Designing a minibinder against a Eubacteriales sensory transduction regulator

A helical methionine offers its greasy side chain at the binding site of this target, a sensory transduction regulator from Eubacteriales. Around it lie a loop rich in glycine and alanine, a helix bearing glutamates, and another loop carrying a lysine. The starting design is a minibinder of 74 residues that meets this surface with three helices, a strand and nearby loops.

Target sequence: MEETKQRVLACMADVIKQNGFRTEFFDGKDGNPAMTRVELVKQGKVQQDVIIDMWFPPAKMAREETALFQMHATLLQIDPKGMERNLPELKRAIFYSNNFCTIGQFGLYEEDGVIYMRHNIVLNMQDDLERMVTDICDYFSLMLSGIQRFVDALAQIAMGAANIEVAKEMDLLPNI

Starting binder sequence: MSILDELLYEYAKAMRSGDDSDEAISILKMIREFLREQGITDFFLGIDKNGKPVVLPVNSEEQTEFMKDFRERR

Computed backbone of the complex, before any changes:
Amino acid sequence: MEETKQRVLACMADVIKQNGFRTEFFDGKDGNPAMTRVELVKQGKVQQDVIIDMWFPPAKMAREETALFQMHATLLQIDPKGMERNLPELKRAIFYSNNFCTIGQFGLYEEDGVIYMRHNIVLNMQDDLERMVTDICDYFSLMLSGIQRFVDALAQIAMGAANIEVAKEMDLLPNI
Amino acid sequence: MSILDELLYEYAKAMRSGDDSDEAISILKMIREFLREQGITDFFLGIDKNGKPVVLPVNSEEQTEFMKDFRERR
Repeated sequence: MEETKQRVLACMADVIKQNGFRTEFFDGKDGNPAMTRVELVKQGKVQQDVIIDMWFPPAKMAREETALFQMHATLLQIDPKGMERNLPELKRAIFYSNNFCTIGQFGLYEEDGVIYMRHNIVLNMQDDLERMVTDICDYFSLMLSGIQRFVDALAQIAMGAANIEVAKEMDLLPNI
Repeated sequence: MSILDELLYEYAKAMRSGDDSDEAISILKMIREFLREQGITDFFLGIDKNGKPVVLPVNSEEQTEFMKDFRERR
């Protein structure tokens, strides 16, 4: 089980790196879990660096051959005290954006001031490794599309530079 | 104060009122048209360290410097 998890993460790092992304595999040590970290440089008009972490969070699974796989993107971190005035509009914008996500969800760790996008996948760890990696790559591509579509709106609303209606006017949010 | 500075001031004022998105959008359209006349069609709105809105043309040195400062600001 743990050996297979590390093989999946290492293989994901290799495939993503071969596709031109800045990627690093960490095999876990000193109480830290194994993970693959991808850096998306200068996303959107705001040119925001986005960090995606891939890992297997602890979870009690109904079937012992399965594991929970997570992709967690940190889009932006802002001092939560500097963001208090903008929080109601940012929360509405996150909720609105989630109506348009094919996979994953945007969210906010409010006490940390972290805007994130997260997606979880249940994997059968006895499956073929290449099939698992191919499936994860498809989810990764869909997650990238969501980040690229919404990062500008969420960043500007979090700063207080826009509200939802302004973001729609600037075509940073769907106008429906 | 320049024309753009006056528009940005009025935009910030409309944004702070919170209940008048129509006024903020009207001012944004004026900013966009002014910038278009200057040859700027792709830009990013930011808030500087003093809380003032700024216009940052995409891929400009001004944007690069702003994002460095913003990342260091807490």

All structures and outcomes here are computed rather than measured, so real binding may differ. Each mutant is made from, and compared with, the current lead, which at first is the starting design.

1. The backbone of Leu45, on the binder's strand, hydrogen-bonds to target Gln156. Is L45A expected to enhance or reduce affinity? Prediction: Expected to reduce it. Ala45 only grazes target Gln156, Met159 and Ala161, and binder Phe44, Ile47 and Asn59 also lose contacts. The leucine's bulk probably helps hold the strand in place, so Leu45 stays.

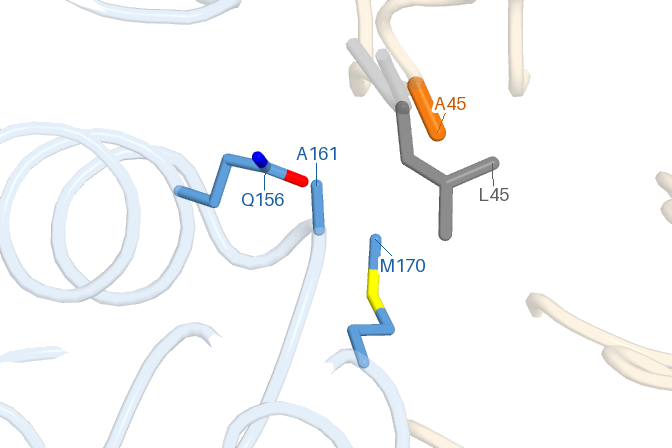
L45A beside target Gln156, Ala161 and Met170, with the old side chain gray, the new one orange and target residues blue. These views use one predicted model apiece and draw its polar contacts as dashes; the text goes by what most predictions agree on, which may be fewer bonds.

2. Binder Asn59, in a loop, hydrogen-bonds to target Gln47, and Arg71, on the binder's third helix, bonds to that residue's backbone. True or false: N59F/R71H changes binding very little? Prediction: False; modelled binding deteriorates sharply. The mutant cannot be placed reliably on the target and is dropped. Disrupting the polar links to Gln47 may be responsible, but neither substitution can be blamed alone.

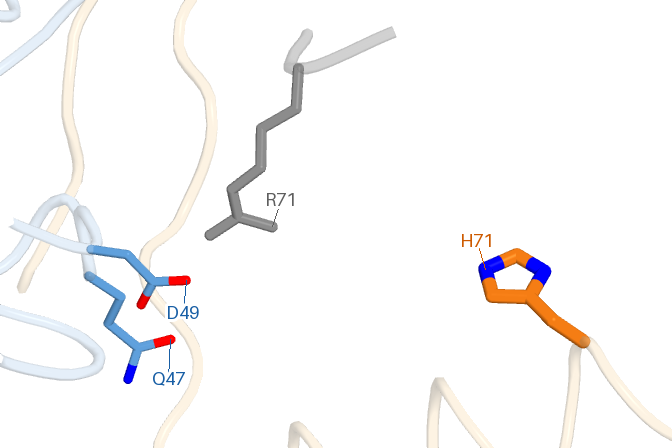
R71H, laid onto the earlier design's pose, with target Gln47 and Asp49.

3. Phe44, on the binder's strand, rests against target Val46 and Gln156. How would you rate F44E for binding? Prediction: Harmful, most likely. Glu44 touches target Lys45 and Val46 and hydrogen-bonds to Gln156, while binder Met67 gains contact with Val46. However, the new carboxylate sits near target Asp152, and repulsion plausibly outweighs those gains. The current lead stands.

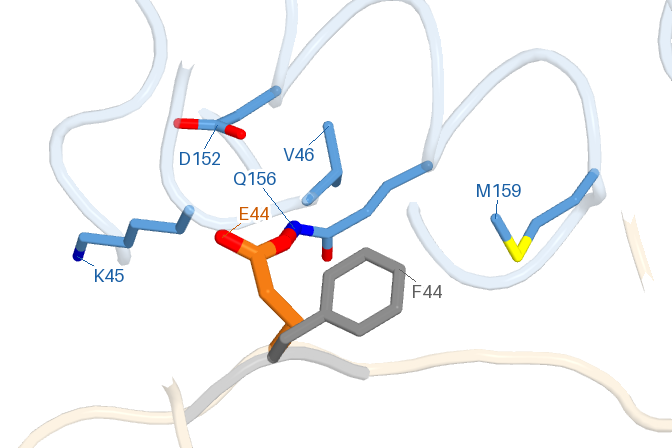
F44E with target Lys45, Val46, Asp152, Gln156 and Met159.

4. Ile25, on the binder's second helix, lies against target Glu165, Val166 and Glu169. Should I25Y raise or lower affinity? Prediction: Expected to lower it greatly. No dependable bound arrangement emerges, so there are no new contacts to inspect. A long aromatic side chain may simply not fit where these helices meet, and isoleucine is retained.

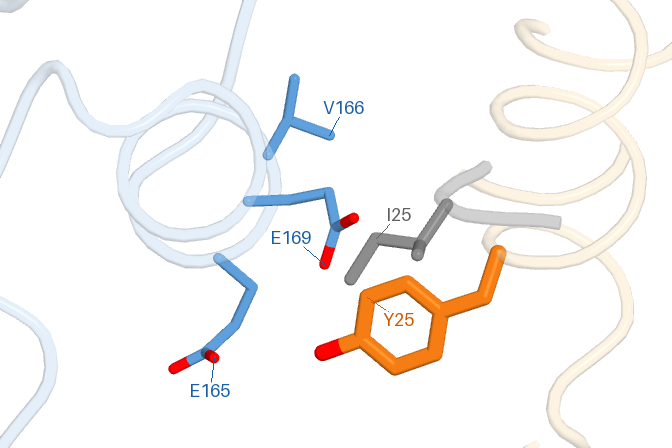
I25Y, superimposed on the earlier design's pose, with target Glu165, Val166 and Glu169.

5. One turn along, binder Leu28 contacts target Glu169 and Met170. True or false: L28R leaves binding much as it is? Prediction: False; computed binding is far worse, and the mutant is discarded. Arginine might seem a natural partner for the glutamate, yet the binder's placement becomes uncertain. The likely trouble is forcing a long, charged side chain into a snug, greasy spot.

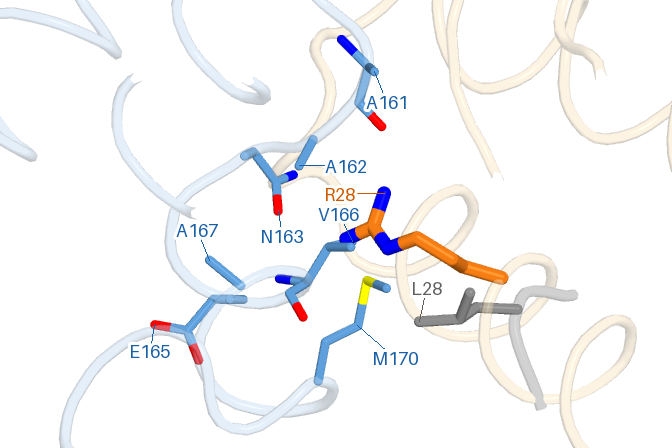
L28R, laid onto the earlier design's pose, with target residues including Ala161, Glu165, Val166 and Met170.

6. Ile47, on the binder's strand, covers Gly160 and Ala161 in a target loop. How does I47L rate as a modification? Prediction: Neutral, most likely. Leu47 keeps the Gly160 contact and gives up Ala161. A hydrophobic side chain of the same size seems to serve about equally well, and the current lead is unchanged.

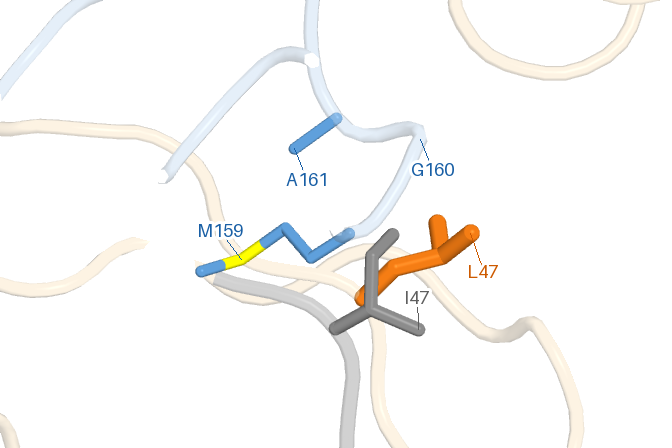
I47L with target Met159, Gly160 and Ala161.

7. Phe70, on the binder's third helix, sits against target Leu76, Ile78 and the site's helical methionine, Met159. Is F70I expected to be affinity-enhancing or affinity-reducing? Prediction: Expected to be neither, and it is not adopted. Ile70 makes no lasting contact with the target. The contacts do not explain why this costs so little, though the phenylalanine may contribute less than it appears to.

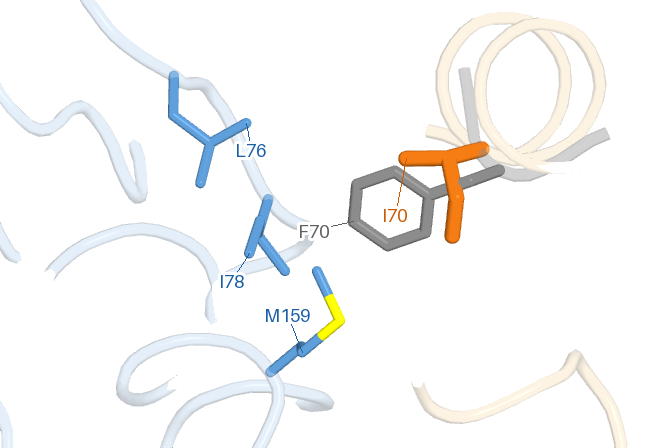
F70I with target Leu76, Ile78 and Met159.

8. Return to binder Leu45 and its backbone hydrogen bond to target Gln156. True or false: L45I changes binding very little? Prediction: True, as modelled. Ile45 preserves that bond, although binder Ile47 loses touch with target Gly160. Set beside the alanine result, this suggests that hydrophobic bulk matters more here than exact branching. The current lead keeps leucine.

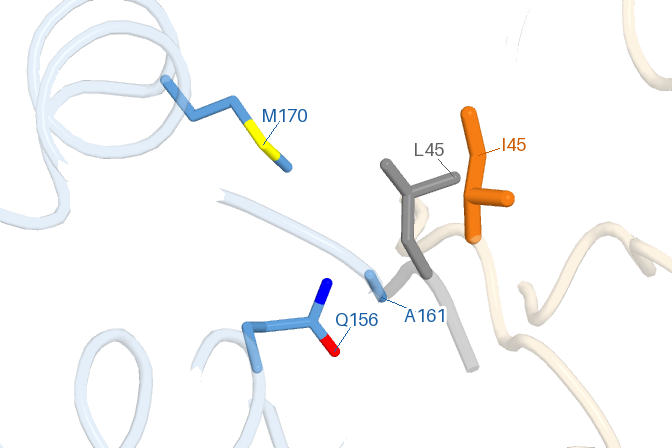
L45I with target Gln156, Ala161 and Met170.

9. I47V shortens the binder side chain that lies over target Gly160 and Ala161 by one carbon. How would you rate it? Prediction: Beneficial, most likely, and this mutant becomes the current lead. Val47 stays against Ala161 and adds no new contact. Perhaps a compact, beta-branched residue, well suited to a strand, fits more easily against a loop with so little side chain of its own.

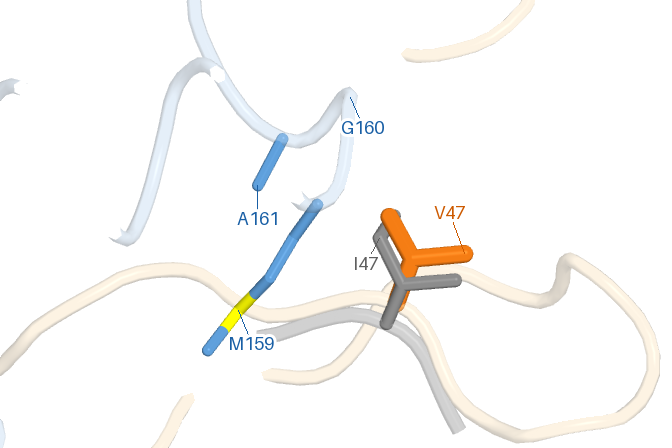
I47V with target Met159, Gly160 and Ala161.

10. Ser21, on the binder's second helix, hydrogen-bonds to target Asn163 and touches Glu165. Would S21M enhance or reduce affinity? Prediction: Expected to reduce it. Met21 merely brushes Asn163, and binder Ile25 loses its contact with Glu165. A long, nonpolar side chain probably suits this polar edge poorly, so serine stays.

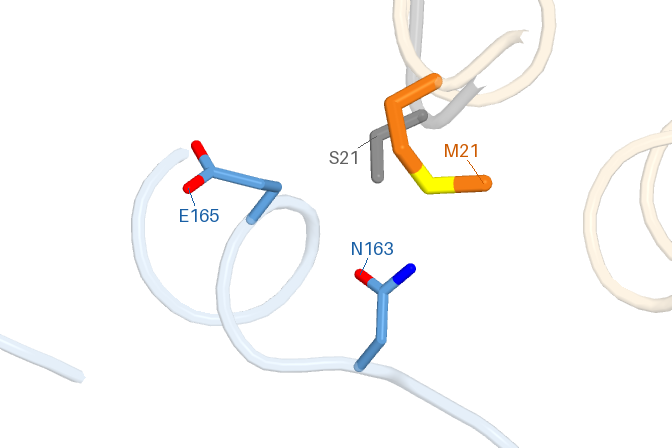
S21M with target Asn163 and Glu165.

11. Arg32, on the binder's second helix, forms a salt bridge with target Glu169, while binder Arg71 bonds to the backbone of target Gln47. True or false: R32Q/R71I makes little difference to binding? Prediction: False; predicted binding deteriorates greatly, and the pair is rejected. Gln32 has no consistent partner, and Ile71 only skims target Gln48, Leu76 and Gln77. Binder Lys29 picks up a bridge to Glu169, while binder Asp42 loses its packing against target Lys45. At least one arginine seems important, but their effects cannot be separated.

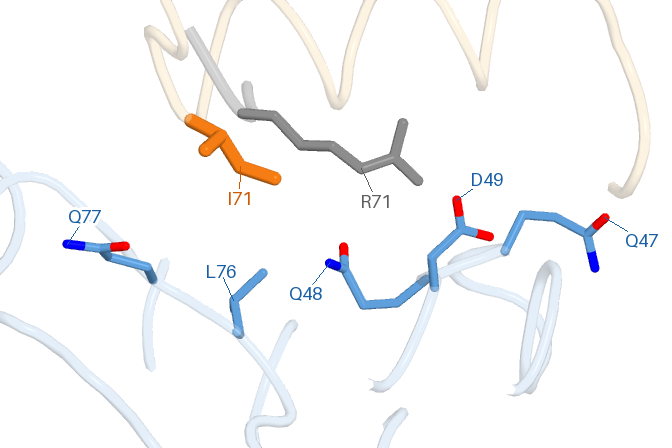
R71I with target Gln47, Gln48, Asp49, Leu76 and Gln77.

12. S21Y keeps a hydroxyl at the position where binder Ser21 meets target Asn163 and Glu165. How does it rate for binding? Prediction: Harmful, most likely, so it is set aside. Tyr21 leans on Glu165 but makes no hydrogen bond to Asn163. Since methionine also fares poorly, the simplest inference is that this position prefers a small residue.

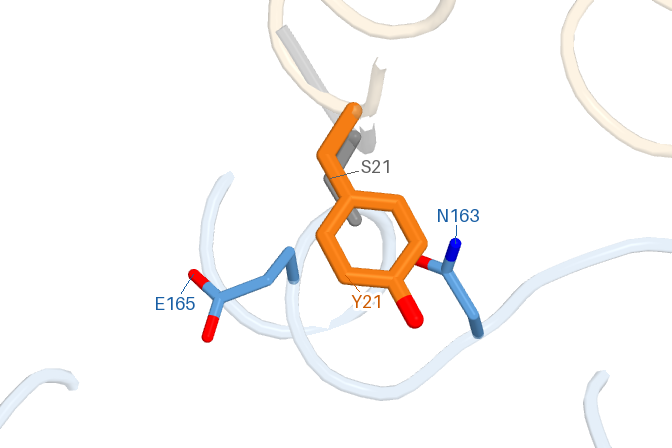
S21Y with target Asn163 and Glu165.

13. F44S puts serine in place of the binder ring that contacts target Val46 and Gln156. Is it expected to raise or lower affinity? Prediction: Expected to raise it, and F44S joins I47V in the current lead. Ser44 touches target Lys45 and Val46, while the hydrogen bonds from binder Ser21 to target Asn163 and from binder Asn59 to target Gln47 disappear. These contacts do not explain the gain. Serine may relieve crowding without bringing the negative charge that glutamate does.

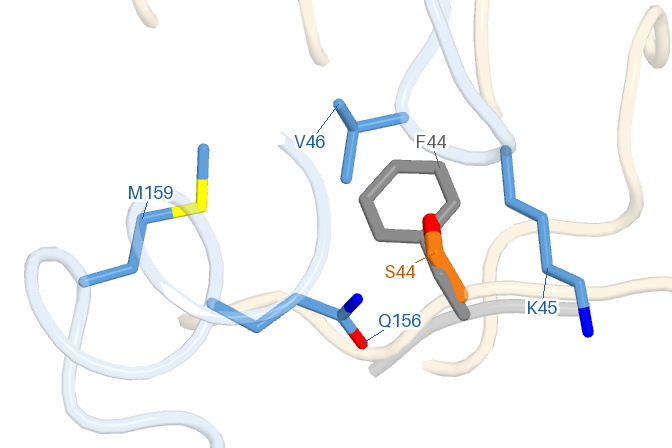
F44S with target Lys45, Val46, Gln156 and Met159.

14. Tyr11, on the binder's first helix, bonds to the backbone of target Ala161 and touches Val166; binder Phe70 lies against target Leu76, Ile78 and Met159. True or false: Y11F/F70Y changes binding very little? Prediction: False; modelled binding improves, and both substitutions enter the current lead. Phe11 retains Val166 but loses the hydrogen bond. Tyr70 contacts target Leu76, Asp79 and Met159 and bonds to the Asp79 backbone. Elsewhere, binder Met15 gains target Ala161 and Val166, binder Ile25 loses target Glu165, and binder Arg16 nears the like-charged target Arg85. The new hydrogen bond could help, but this mutant alone cannot apportion the credit.

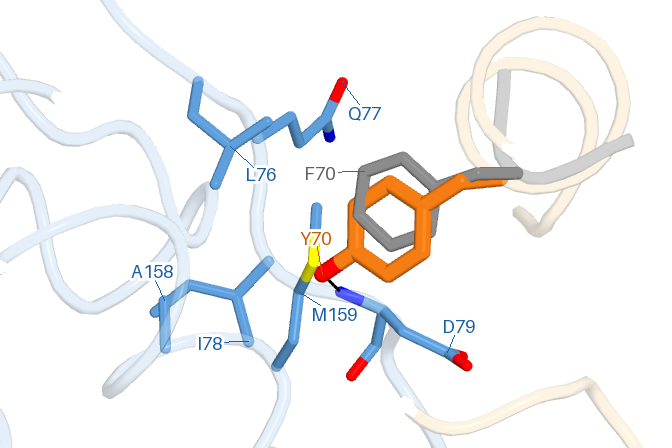
F70Y with target Leu76, Gln77, Ile78, Asp79, Ala158 and Met159.

15. L28Y places an aromatic ring where binder Leu28 meets target Glu169 and Met170. How would you rate this substitution? Prediction: Very harmful, most likely. Tyr28 keeps both neighbors, yet distant contacts vanish: binder Val58, Met67 and Tyr70 part from target Gln47, Met159 and Leu76, respectively. The larger side chain may act as a wedge that shifts the binder, a size limit that would also fit the arginine result. Leucine remains.

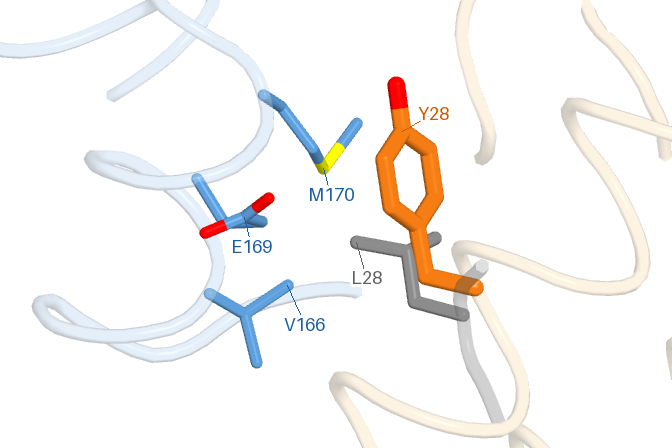
L28Y with target Val166, Glu169 and Met170.

16. Lys29, on the binder's second helix, only just reaches target Glu169. Is K29R expected to enhance or reduce affinity? Prediction: Expected to do neither, and it is not carried forward. Arg29 forms a salt bridge with Glu169, while binder Val58 loses contact with target Gln47. Because binder Arg32 already pairs with that glutamate, another positive partner may add little.

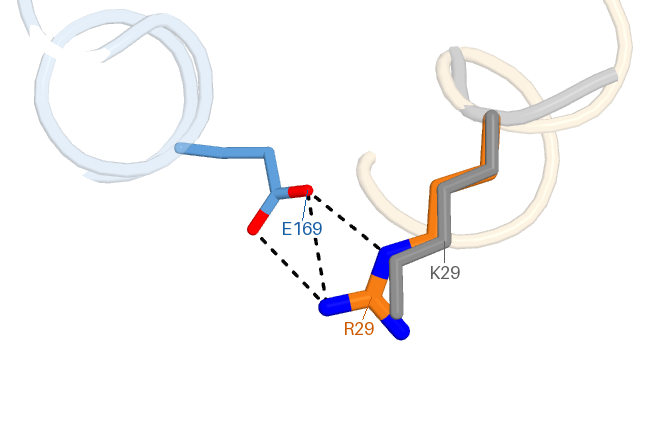
K29R with target Glu169.

17. Binder Tyr70 contacts target Leu76, Asp79 and Met159 and hydrogen-bonds to the Asp79 backbone. True or false: reverting it with Y70F changes binding very little? Prediction: False; computed binding deteriorates, so tyrosine stays. Phe70 settles against target Leu76, Ile78 and Met159 without the hydrogen bond, and binder Arg73 loses its packing and salt bridge with Asp79. With binder Phe11 held constant, this isolates the tyrosine's hydroxyl, which probably secures this end of the binder to the target loop.

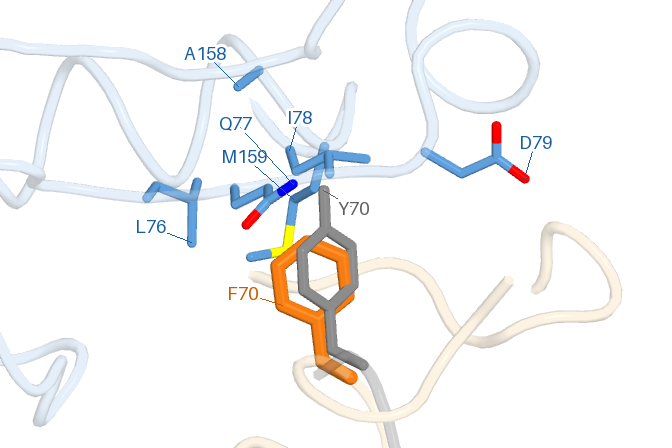
Y70F with target Leu76, Gln77, Ile78, Asp79, Ala158 and Met159.

The best design overall is mutant 14, which carries Y11F/F44S/I47V/F70Y. It is predicted to bind far better than the starting design, and its interface is modelled with confidence.

Final binder sequence: MSILDELLYEFAKAMRSGDDSDEAISILKMIREFLREQGITDFSLGVDKNGKPVVLPVNSEEQTEFMKDYRERR

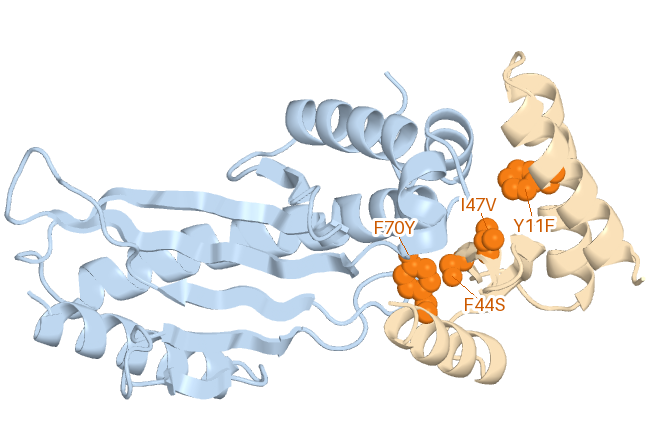
The whole final complex, with the target pale blue, the binder pale orange and side chains that differ from the start as orange spheres.

What does this target want from a binder? Along the binder's strand, the predictions favor a small, uncharged residue at 44, a bulky aliphatic one at 45 with its backbone bonded to target Gln156, and a compact valine at 47 over target Gly160 and Ala161. At binder position 70 they favor tyrosine, which both covers target Met159 and bonds to the backbone of Asp79, with binder Arg73 pairing alongside.

Facing the target's glutamate-bearing helix, the predictions favor keeping the binder's small Ser21 and aliphatic Ile25 and Leu28, while Phe11 and Met15 cover target Val166. They also favor retaining binder Arg32, Asn59 and Arg71, although that evidence comes only from paired substitutions. They argue against larger side chains at 21, 25 and 28, a negative charge at 44 near target Asp152, and trimming position 45 to alanine.